The target was a lipoprotein from Bacteroides. Its binding site lay mainly across a run of strands and loops, where exposed hydrophobic side chains sat among acidic and basic ones.

Target sequence: MKICLLIIFVLLTSCNQKTQNSSSTTVEDKKEMYRNDIASYVIFEKEMNPSNGHLIFEGKAYYIKNTTEYTIDVVEIQLHLNKYINNGWVKETKDITERYIKSGERREILFISKDEHIDLMDYSFINIKSKALDL

The starting design was a 79-residue minibinder of two helices joined by a loop.

Starting sequence: DDSEDEDEEEENRYRRRAAYLQYILARLKRRLLEAEEDEDEEEARMRRMDLMERIREVMELMREFRRRMRRYRRRRRRR

A model of the two together, with the target as the first chain:
Amino acid sequence: MKICLLIIFVLLTSCNQKTQNSSSTTVEDKKEMYRNDIASYVIFEKEMNPSNGHLIFEGKAYYIKNTTEYTIDVVEIQLHLNKYINNGWVKETKDITERYIKSGERREILFISKDEHIDLMDYSFINIKSKALDL
Amino acid sequence: DDSEDEDEEEENRYRRRAAYLQYILARLKRRLLEAEEDEDEEEARMRRMDLMERIREVMELMREFRRRMRRYRRRRRRR
């Protein structure tokens, strides 16, 4: 019975062709997926009581993580801050920019301020640019 | 004496702020060293320029902080 060997050989050949086509289509499909919803793949993370001893965000550290395989060239973020000034909390909005975030990089937000007691209440992405993703 | 406790807390507050700025400066300088290894392309260059500007900003805040501490200590002596 030699017919079973021919069937197996044909199936293996078909799998190879499908893999090649899926690989090429999958890459461009994946880029389009990122492009259409990039804010879902740039993750804003919070760490409570970080070992680095952060003092400005009330014992918290914040990070931006690029979960894609592509460099993200610009991330502009609007921060909604609460600052303790003159025995009261005052709201403030500040924009920050992080640049050239490599694939898989988790980058701590280093906030430069003359004020001591600042807490982050909310954030939103203003703009995300990436040449690799055509954004 | 309540004013002595307030003076000590004010010194501690300035010390904490100075330590924070030194921490941020050290982290920014490390990032700049790492960024020097990036390929020579426009966006990598813009990141390095941004880091240098942030370093300059922190150093200016540190200078302002030292001036404010000197003024505070001067006022304290006159009390």

All structures described here, and all gains, losses and neutral effects, were computed rather than measured. Each mutant was compared with the parent sequence, meaning the best design up to that point.

## Mutant 1: R27Y/A44F

R27Y/A44F was predicted to weaken binding greatly. In the first helix, Tyr27 reached the backbone of target Glu108 but gave up the salt bridge that arginine had made with its side chain. In the second, Phe44 lost alanine's contact with target Tyr100. Either loss could have contributed, and the pair was discarded.

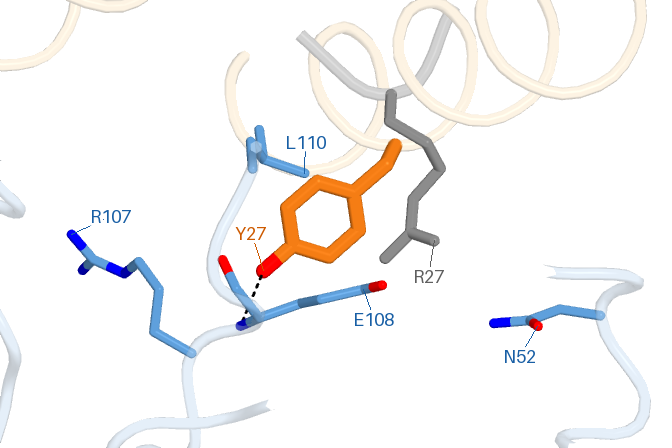
R27Y near target Glu108 and Leu110, with the old side chain gray, the new one orange and target residues blue. Throughout, dashed lines are the polar contacts of just the one model drawn; the text goes by what most predictions agree on, which may be fewer bonds.

## Mutant 2: E42D/A44Y

The calculation was indifferent to E42D/A44Y. Binder Glu42 had only grazed target Lys131, and the shorter aspartate made no lasting contact. Tyr44, like Phe44, failed to engage target Tyr100, which suggested that an aromatic ring at 44 was not enough to explain the first mutant's decline.

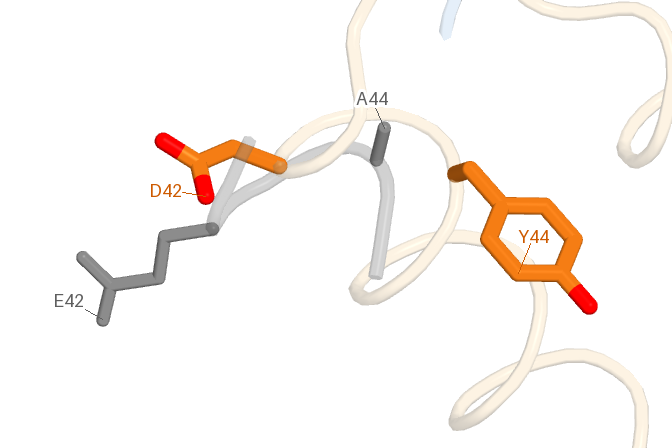
E42D/A44Y, with the old binder overlaid on the new pose and no target residue near enough to draw.

## Mutant 3: E57V

E57V was expected to leave affinity essentially unchanged. Glu57, in the binder's second helix, had rested against target Ile112. Valine was more hydrophobic but shorter, and hardly reached it.

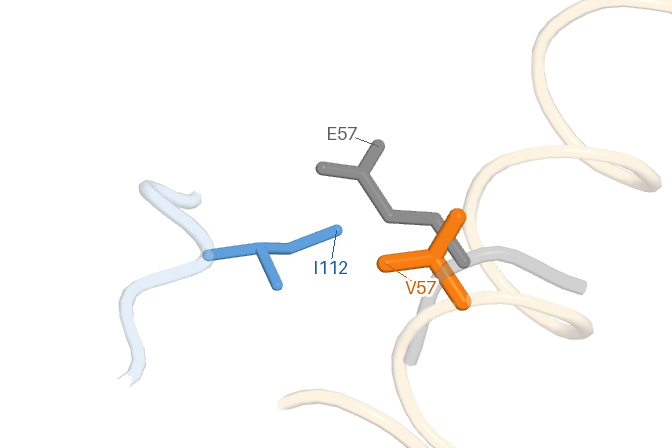
E57V beside target Ile112.

## Mutant 4: D50S

No appreciable effect on binding was predicted for D50S. Binder Asp50 had lain against target Arg99, which serine only brushed. Despite their opposite charges, the original pairing apparently contributed little.

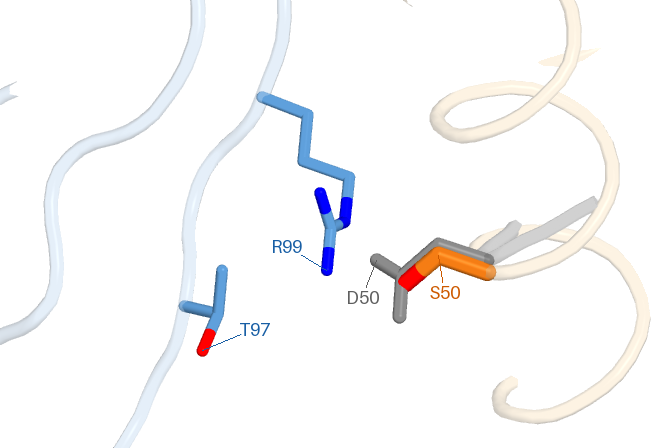
D50S with target Thr97 and Arg99.

## Mutant 5: E57N

E57N was expected neither to help nor to hurt. Asparagine lost steady contact with target Ile112, while binder Tyr23 gained a hydrogen bond to target His54. Together with the valine result, this suggested that position 57 was peripheral.

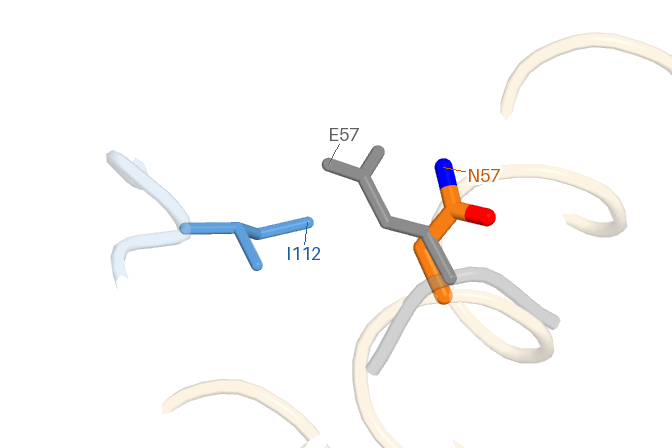
E57N near target Ile112.

## Mutant 6: E41Q/L61E

The calculation disfavored E41Q/L61E. Glu41, in the binder's loop, had hydrogen-bonded to target Tyr100, and glutamine let go of it. In the second helix, Glu61 met target Ile112 more fully than leucine had, but placed a charge beside a hydrophobic side chain. The two effects could not be separated.

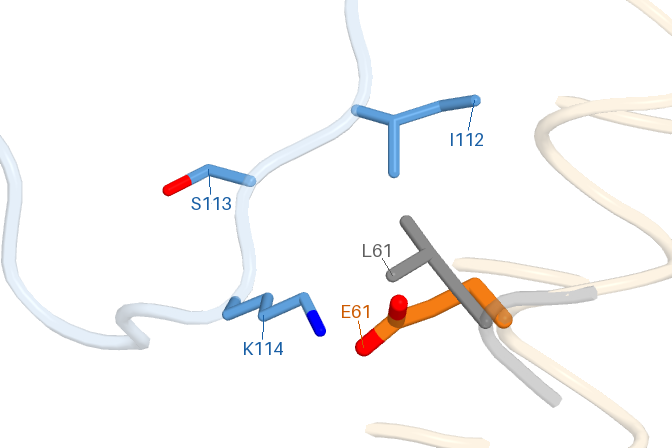
L61E alongside target Ile112, Ser113 and Lys114.

## Mutant 7: L61Y

L61Y alone was expected to reduce affinity. Tyrosine leaned on target Ile112 and Lys114, which leucine had only skimmed, but farther along the helix binder Glu43, Ala44 and Arg47 lost contacts with target Asp73, Tyr100 and Arg99, respectively. Closer contact at 61 may have unseated the helix's other end.

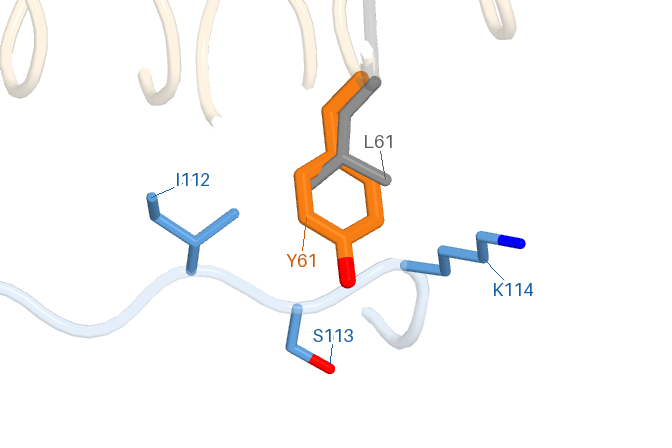
L61Y alongside target Ile112, Ser113 and Lys114.

## Mutant 8: R31F

R31F was predicted to strengthen binding. Arg31, in the binder's first helix, had touched target Arg107 and Leu110 and hydrogen-bonded to the backbone of Glu108. Phenylalanine kept only the Leu110 contact, while binder Arg17 gained a salt bridge to target Glu116. A nonpolar ring plausibly suited the leucine and removed a positive charge near Arg107. This mutant became the parent sequence.

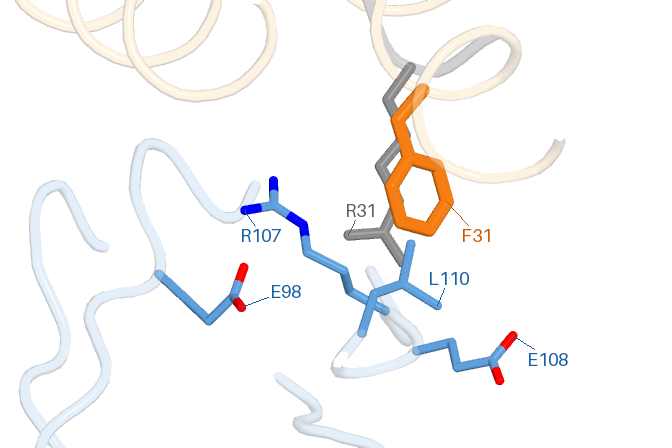
R31F with target Arg107, Glu108 and Leu110.

## Mutant 9: F31I/F65K

A large loss of affinity was expected from F31I/F65K. Binder Ile31 scarcely reached target Leu110, so hydrophobicity alone did not preserve that contact. Late in the second helix, Lys65 traded phenylalanine's contact with target Lys114 for a salt bridge to Glu116. The binder's loop also loosened its hold on target Tyr100.

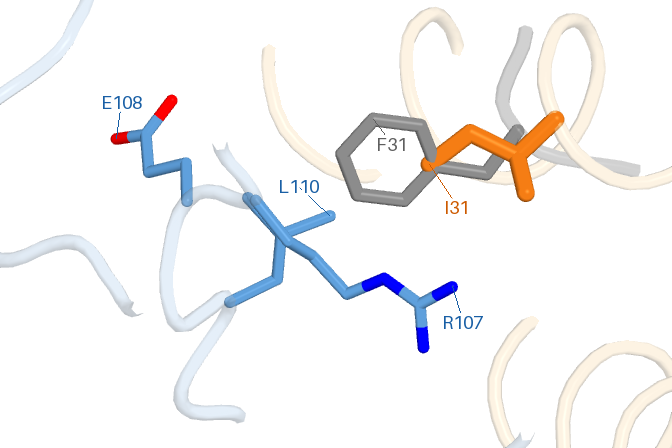
F31I with target Arg107, Glu108 and Leu110.

## Mutant 10: R47K/V58F

R47K/V58F was strongly disfavored by the calculation. Binder Arg47 had spanned target Arg99, Tyr100 and Arg107. Lysine retained only Tyr100 and put its charge near target Lys102 and Arg107. Binder Phe58, though larger than valine, made less contact with target Ile112. Both edits thus appeared to loosen the second helix.

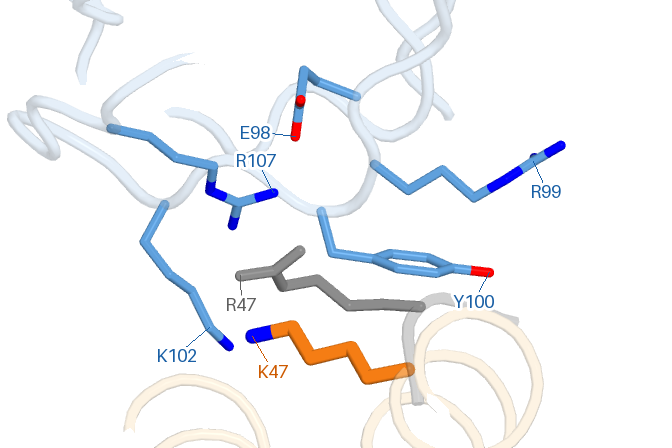
R47K among target Arg99, Tyr100, Lys102 and Arg107.

## Mutant 11: R13H/L28Y

R13H/L28Y, both in the first helix, was expected to hurt. His13 replaced a salt bridge to target Glu116 with a hydrogen bond, and binder Arg17 lost Glu116 too. Tyr28 kept leucine's contact with target Leu110 and extended to Ile112, but binder Arg54 lost that isoleucine. The added reach seemingly did not offset these losses.

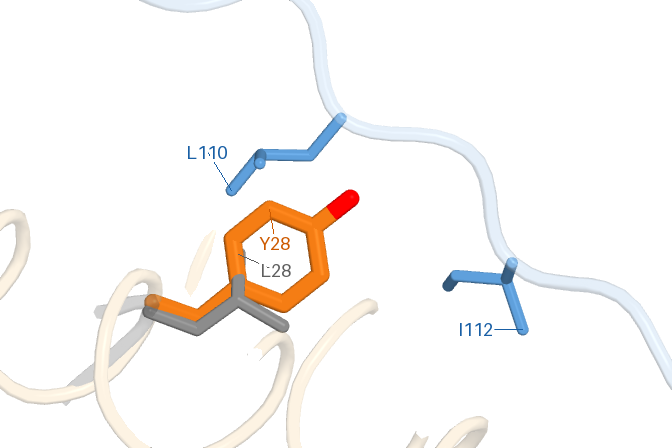
L28Y against target Leu110 and Ile112.

## Mutant 12: E43Y/R54Q

Weaker binding was predicted for E43Y/R54Q. Binder Tyr43 lay against target Tyr100 and Lys102 but forfeited glutamate's salt bridge to Lys131. Binder Gln54 still touched target Ile112, without arginine's salt bridge to Glu98 or hydrogen bond to the Thr97 backbone. The lost charge pairs were a likely cause.

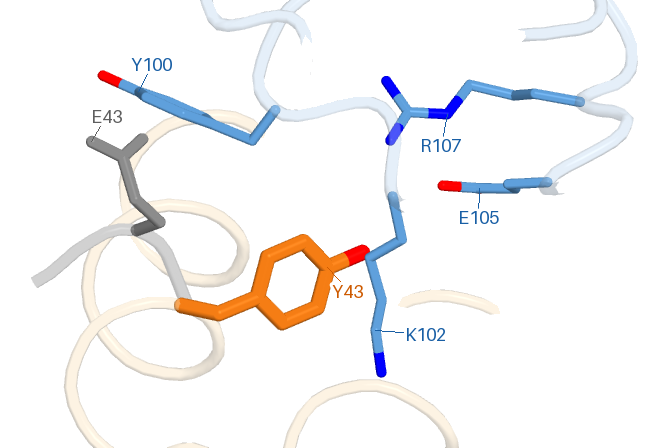
E43Y near target Tyr100 and Lys102, with the old binder overlaid on the new pose.

## Mutant 13: Y14M/R47W

Y14M/R47W was expected to enhance affinity. Binder Trp47 covered target Arg99, Tyr100 and Arg107 as arginine had, but without the like-charge repulsion, and its broad ring was chemically well suited to lying against arginines. Binder position 14 had no stable target contact before or after. Trp47 was therefore the likelier contributor, although it was not tested alone. Both edits entered the parent sequence.

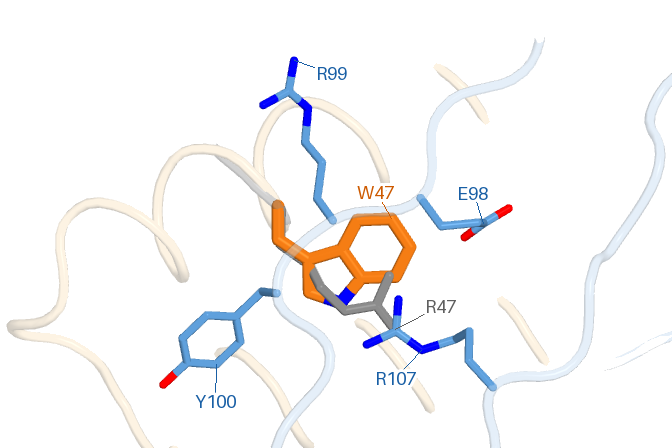
R47W among target Arg99, Tyr100 and Arg107.

## Mutant 14: E43D/R54P

E43D/R54P was predicted to weaken binding severely. Binder Asp43 preserved the salt bridge to target Lys131 but no longer touched Asp73 or Tyr100. Binder Pro54 lost the links to target Thr97 and Glu98 and most of the contact with Ile112. Lacking a backbone amide hydrogen, proline may also have distorted the helix.

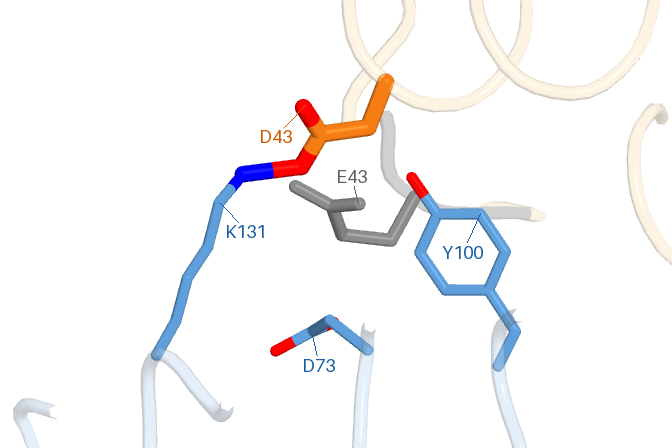
E43D with target Asp73, Tyr100 and Lys131.

## Mutant 15: D38Q/E43Q

The calculation disfavored D38Q/E43Q. In the binder's loop, Gln38 still touched target Tyr100 but lost aspartate's hydrogen bond to it and salt bridge to Lys102. Binder Gln43 relieved the repulsion from target Asp73 but gave up Tyr100 and Lys131. Although binder Asp40 took over the bridge to Lys131, neutralizing both acids appeared costly.

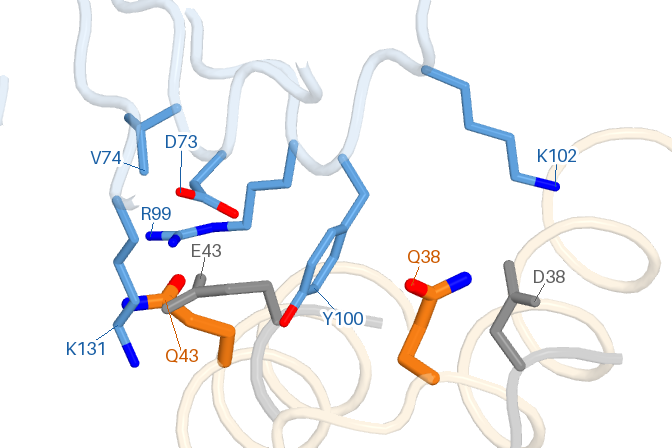
D38Q/E43Q with target Asp73, Tyr100, Lys102 and Lys131.

## Mutant 16: F31R

The reversion F31R was predicted to leave binding about the same. Like phenylalanine in this parent sequence, binder Arg31 touched target Arg107 and Leu110. It regained the hydrogen bond to the Glu108 backbone, at the price of a like charge near Arg107. Phenylalanine's earlier advantage thus seemed to depend on the surrounding sequence, possibly on Arg47. Phe31 was retained.

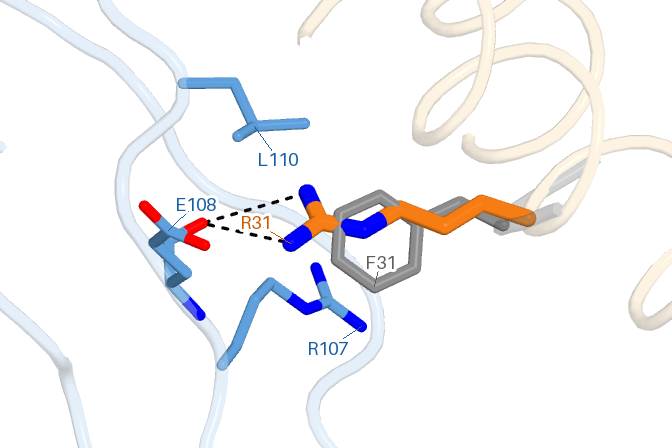
F31R with target Arg107, Glu108 and Leu110.

## Mutant 17: R27Q/W47Y

R27Q/W47Y was neutral in the calculation. Binder Gln27 maintained arginine's contact with target Leu110. Binder Tyr47 covered the same target residues as tryptophan and added a hydrogen bond to Arg107, suggesting that either ring could serve. The parent sequence was kept.

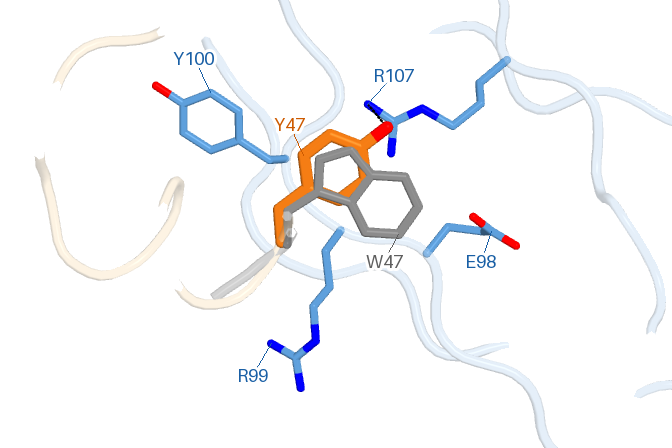
W47Y among target Arg99, Tyr100 and Arg107.

## What the predictions favored

The best design carried Y14M/R31F/R47W. It was predicted to bind more strongly than the starting design, and its interface was modelled with confidence.

Final sequence: DDSEDEDEEEENRMRRRAAYLQYILARLKRFLLEAEEDEDEEEARMWRMDLMERIREVMELMREFRRRMRRYRRRRRRR

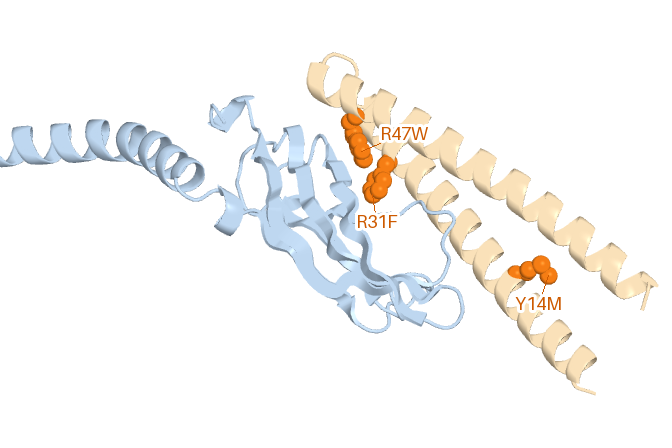
The final complex, with the target pale blue, the binder pale orange and the side chains changed from the start as orange spheres.

The predictions favored nonpolar cover for target Leu110 and Ile112. Binder Ile24, Arg27, Leu28 and Phe31 surrounded the leucine, while Arg54 and Val58 met the isoleucine. Position 31 appeared to need reach, which phenylalanine or arginine supplied. At 47, the preference was for an uncharged aromatic ring, tryptophan or tyrosine, across target Arg99, Tyr100 and Arg107. Binder Tyr20 and Tyr23, never edited, engaged the target loop from Asn52 to Ile56.

Around these contacts, the calculation favored keeping complementary charges: binder Asp38 and Glu43 facing target Lys102 and Lys131, and binder Arg54 and Arg17 facing target Glu98 and Glu116. Much of this evidence came from paired edits, which left individual contributions uncertain. Binder positions 50 and 57 tolerated the substitutions tried.

The clearest edit to avoid was tyrosine at binder position 61, which was disfavored on its own. Isoleucine at 31, lysine at 47, proline at 54 and phenylalanine at 58 each reduced local contact and appeared in mutants predicted to bind far more weakly.